The site on this actinomycete response regulator receiver domain posed a mixed chemical problem: a helical face with small hydrophobic side chains among histidine, glutamine and arginines, next to loops carrying both charges. An antibody Fv had to cover the greasy parts while satisfying the polar groups it buried.

Target: MTLRILLADDQELVRTGLRTLCEREGDSTVIAEAADGHQAVALARAHRPEVVLMDLRLPGMDGITATRRILAEARDAIAPADS

Starting Fv: VH: QVQLQQSGADLVRPGASVKLSCTASGFSITDDFMHWVKQRPEQGLEWIGRILPRRGEIKYAPKFQDKATLTADTSSNTAYLQLSSLTSEDTAVYYCGRDSILDSWGQGTTLTVSS VL: DIVMTQSQKLMSTSVGDRVSITCKASQIVVELVAWYQQKPGQSPKPLIYLADIRHTGVPDRFTGSGSGTDFTLTINNVQSDDLADYFCLQSLKLPYTFGAGTKLELK

All structures and binding effects here were computed, not measured. Numbering runs sequentially along each chain rather than by an antibody scheme. Binder residues and swaps are marked VH or VL, and unmarked residues are the target's.

The first trial combined VH F33Y in CDR-H1 with VH L52Y in CDR-H2, and the variant was predicted to bind better than the start. VH Y33 kept the contact with P59 and added D36, while VH Y52 kept D10 and added P59. The gain may reflect fuller coverage of these loops, though the swaps' shares were not separated. This became the working design.

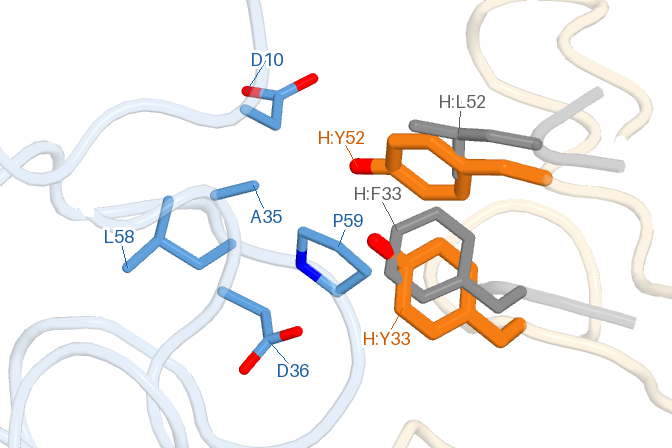
VH F33Y and VH L52Y near D10, D36 and P59, with old side chains gray, new ones orange and target residues blue. In every panel, a dashed line is a polar contact in that particular model; the text counts only contacts that most of the models share.

VH R55H (CDR-H2) with VL L32S (CDR-L1) was predicted to be unfavorable for binding. The histidine reduced a salt bridge with D10 to a hydrogen bond. The serine only grazed Q39 and A42, where leucine had covered both and H38. Either loss could have outweighed a new contact between VL L92 and L43, and the pair was dropped.

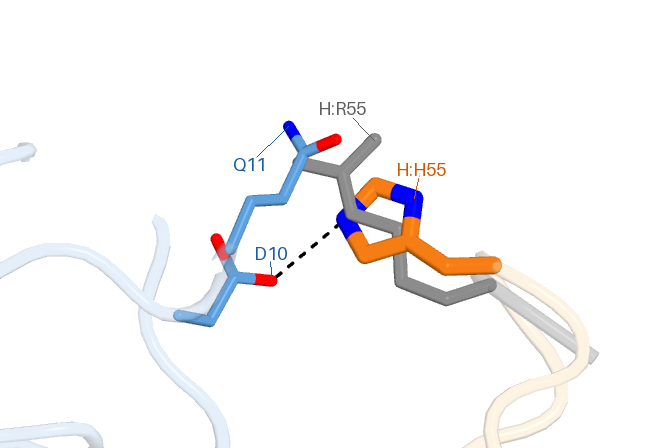
VH R55H beside D10 and Q11.

The CDR-H3 swaps VH S100T and VH I101T left predicted binding about the same. VH T100 hydrogen-bonded to D36 where serine had bonded to H38, and VH T101 lay against H38 as isoleucine had. Elsewhere, VH Y52 gained a hydrogen bond to D10 and VL L92 lost one to Q39. These exchanges apparently balanced, so the working design stayed.

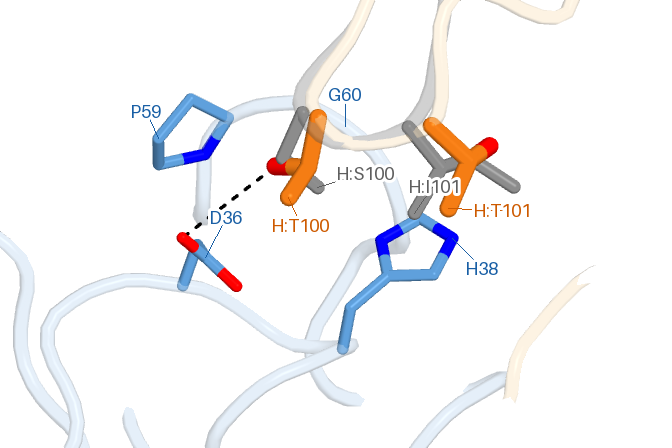
VH S100T and VH I101T near D36 and H38.

Between the working design and a VH Y52K variant, the prediction favored the working design. Lysine formed a salt bridge with D10 but left P59, and neighboring contacts with D36, R57 and G60 disappeared. A broad ring seemingly supported this patch better than another positive charge.

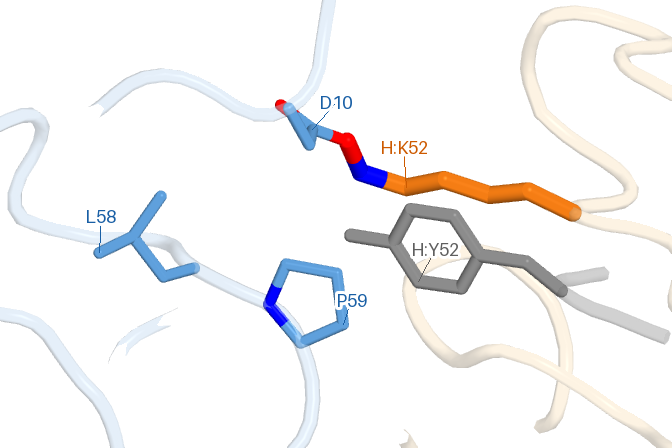
VH Y52K near D10 and P59.

VL E31Q, in CDR-L1, was modelled as favorable and was kept. Glutamate's salt bridge with R45 became a hydrogen bond plus packing, although VL V30 slipped off A42. Since VL D52 already paired with R45, a second acid may not have repaid the cost of shedding its water.

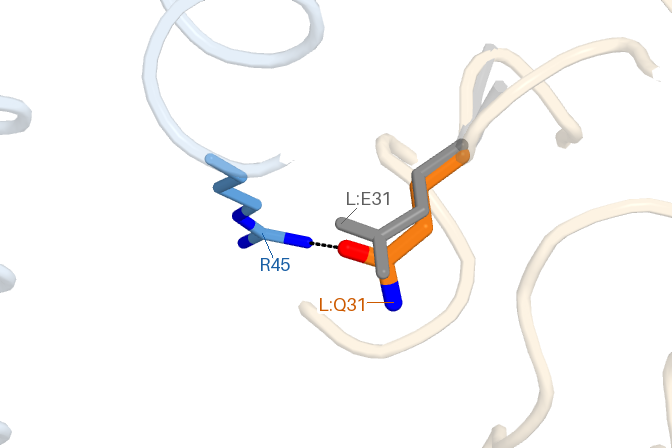
VL E31Q beside R45.

VH D31Y (CDR-H1) with VL L50F (CDR-L2) weakened predicted binding and was discarded. Tyrosine replaced a salt bridge to R57 with packing. Phenylalanine reached M61 and R69 but gave up A42 and a backbone hydrogen bond with R45, while VL Y49, VL I53 and VH D99 lost contacts. The ring may have crowded its neighbors, but neither swap was tested alone.

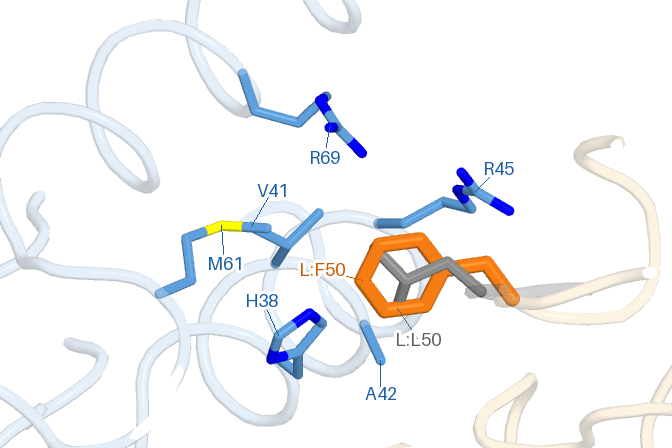
VL L50F among H38, V41, A42, R45, M61 and R69.

Of the working design and a VH D99S variant in CDR-H3, the better predicted binder was the variant, which was carried forward. Aspartate had sat against G60 without a charged partner on the target, whereas serine only brushed H38 and G60. The benefit probably came from removing an unpaired charge from the interface.

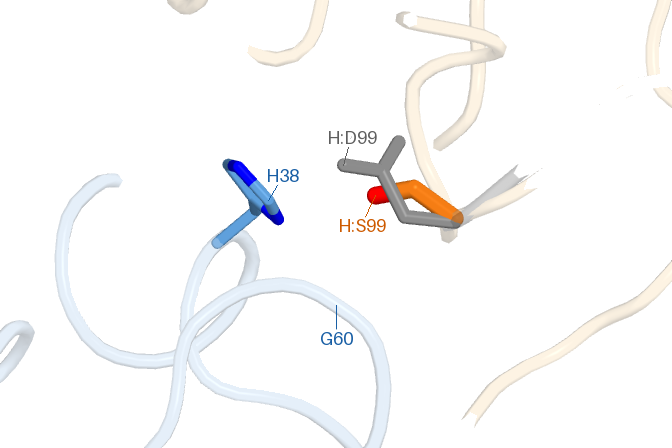
VH D99S near H38 and G60.

VL D52G, in CDR-L2, was computed to be unfavorable and was rejected. The salt bridge with R45 vanished, as did the packing of VL Q31 on that arginine. A new hydrogen bond from VL Y49 to R69 did not compensate, suggesting that R45 still needed one acidic partner.

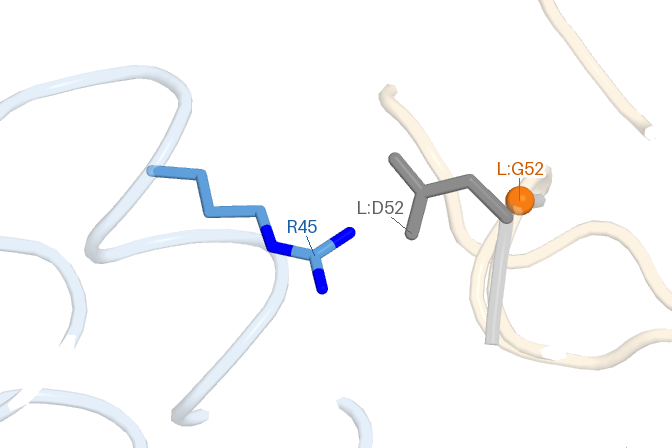
VL D52G beside R45.

VH I101L with the framework swap VL Y49H made predicted binding far weaker. Leucine still touched H38, but histidine left it and only skimmed R69. VH S100 and VL L32 also let go of H38, and VH Y52 lost a hydrogen bond to D10. New salt bridges, from VH R55 to D55 and VH K59 to E12, hinted at a shifted pose. Neither swap was kept.

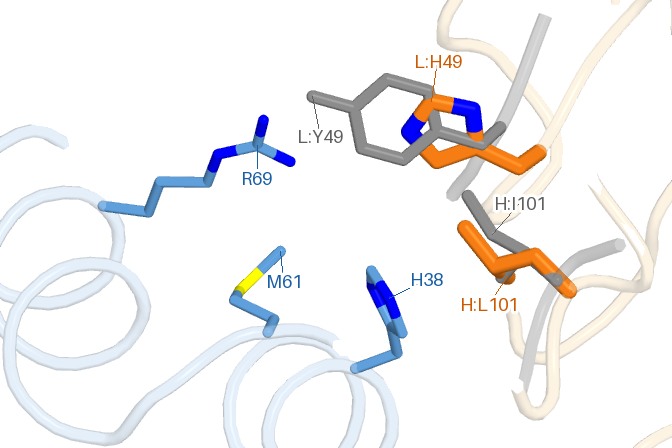
VL Y49H and VH I101L around H38, M61 and R69.

Against a CDR-H2 variant carrying VH R54D and VH R55H, the working design was the better predicted binder by far. VH R54 had packed on R57 despite their like charges, yet the seemingly complementary aspartate found no stable contact. Histidine again forfeited the D10 salt bridge. Hydrogen bonds also rearranged, with VH Y52 releasing D10 and VH S100 moving from H38 to D36. The arginines' reach may have mattered along with charge.

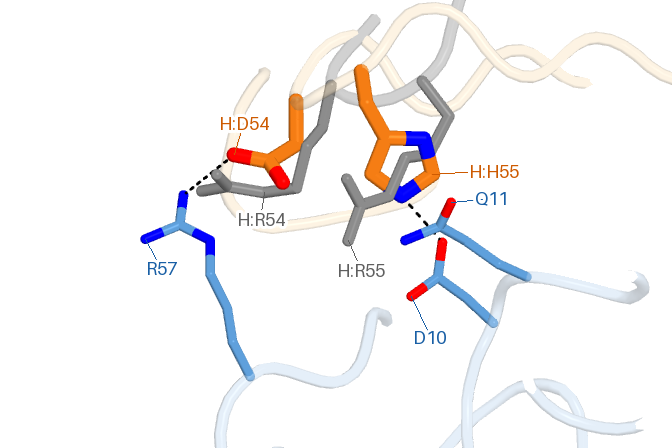
VH R54D and VH R55H near D10, Q11 and R57.

Reverting with VH Y33F was predicted to be unfavorable, so tyrosine stayed. Both rings packed on D36 and P59. The trial isolated a benefit from the hydroxyl, but the contacts did not explain it.

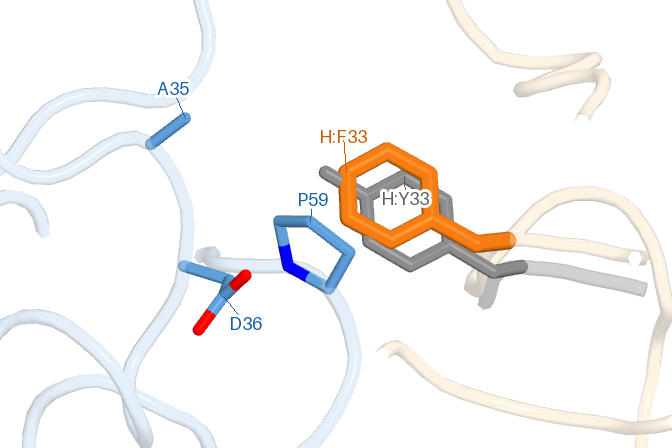
VH Y33F near A35, D36 and P59.

VL V30I with VL L92Y (CDR-L3) strengthened predicted binding, and both entered the working design. Valine had touched only A46, while isoleucine spanned A42, L43 and A46. VL Y92, like the leucine before it, hardly met Q39. Better hydrophobic coverage of the helix was the likelier cause, though unproven without a single swap.

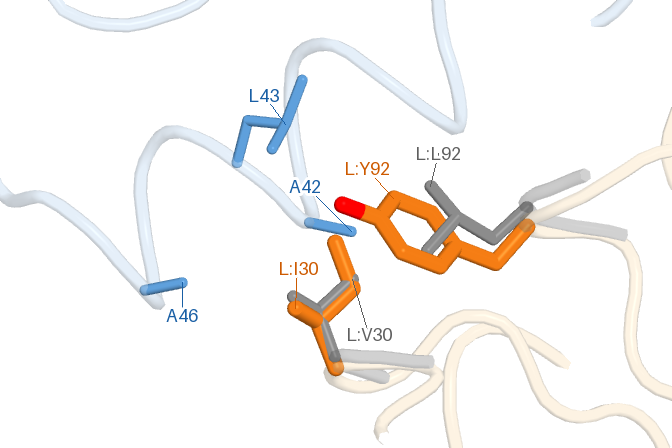
VL V30I and VL L92Y with A42, L43 and A46.

Compared with a variant bearing VH Y52L and VH I101V, the working design was expected to bind better and was retained. Leucine kept P59 but lost tyrosine's packing and hydrogen bond with D10. Valine still met H38, though VH S100 lost its bond there. VH D31 regained its R57 salt bridge, evidently without making up the difference.

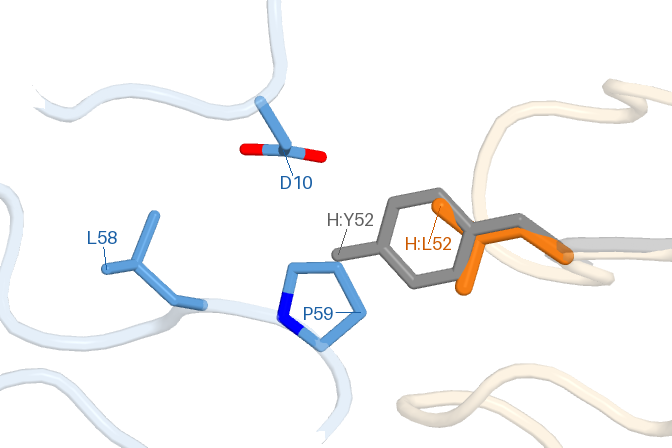
VH Y52L near D10 and P59.

VL Y49F was essentially neutral for predicted binding and was not adopted. Either ring rested on H38, so this hydroxyl appeared dispensable.

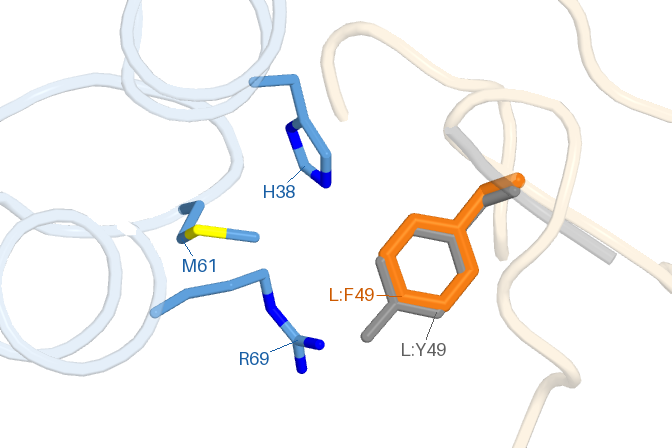
VL Y49F near H38, M61 and R69.

VL L32H with VL Y49H made predicted binding far weaker and was rejected. The original leucine had covered H38, Q39 and A42, and the tyrosine H38. The variant could not be placed reliably, so its contacts were unknown. Two polar rings may have been poor replacements for that packing.

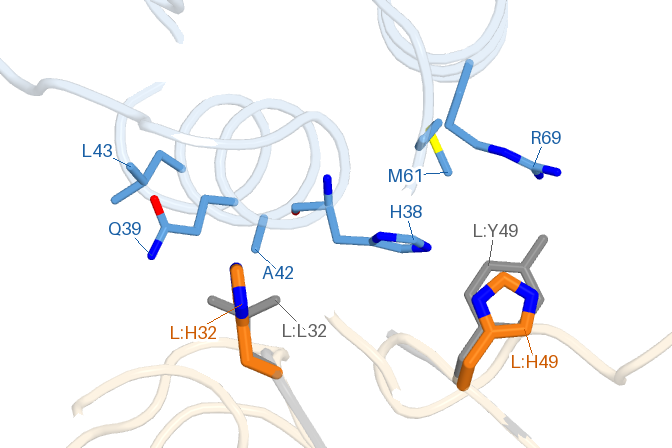
VL L32H and VL Y49H near H38, Q39 and A42, with the variant overlaid on the earlier design's pose.

The best design overall carried VH F33Y, VH L52Y, VH D99S, VL V30I, VL E31Q and VL L92Y. It was predicted to bind far better than the start, with a confidently modelled interface.

Final Fv: VH: QVQLQQSGADLVRPGASVKLSCTASGFSITDDYMHWVKQRPEQGLEWIGRIYPRRGEIKYAPKFQDKATLTADTSSNTAYLQLSSLTSEDTAVYYCGRSSILDSWGQGTTLTVSS VL: DIVMTQSQKLMSTSVGDRVSITCKASQIVIQLVAWYQQKPGQSPKPLIYLADIRHTGVPDRFTGSGSGTDFTLTINNVQSDDLADYFCLQSYKLPYTFGAGTKLELK

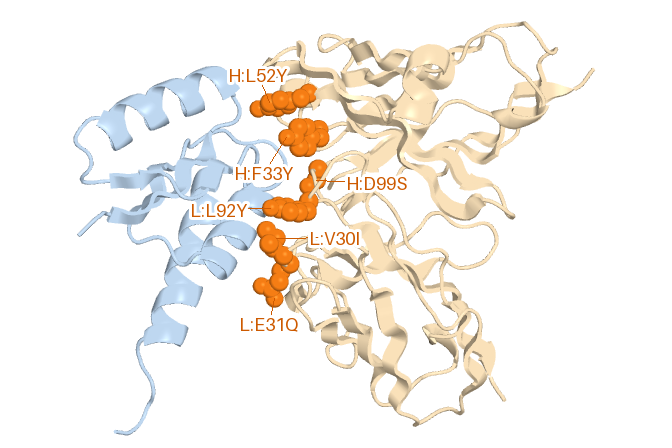
The final complex, with the target pale blue, the binder pale orange and side chains changed from the start as orange spheres.

On the loops, the predictions favored tyrosines at VH 33 and VH 52 covering D10, D36 and P59, with VH R54 against R57 and VH R55 paired to D10. On the helix, they favored aliphatic side chains at VL 30, VL 32 and VL 50, and tyrosine or phenylalanine at VL 49 joining VH S100 and VH I101 around H38. R45 was best served by the acid VL D52 alongside neutral VL Q31, and VH 99 by a small uncharged serine.

They disfavored lysine at VH 52, removing the acid at VL 52, and variants that disrupted packing around H38. Every variant with histidine at VH 55, VL 32 or VL 49 also fared worse, though always with a second swap present. A salt bridge alone was no guarantee of stronger predicted binding.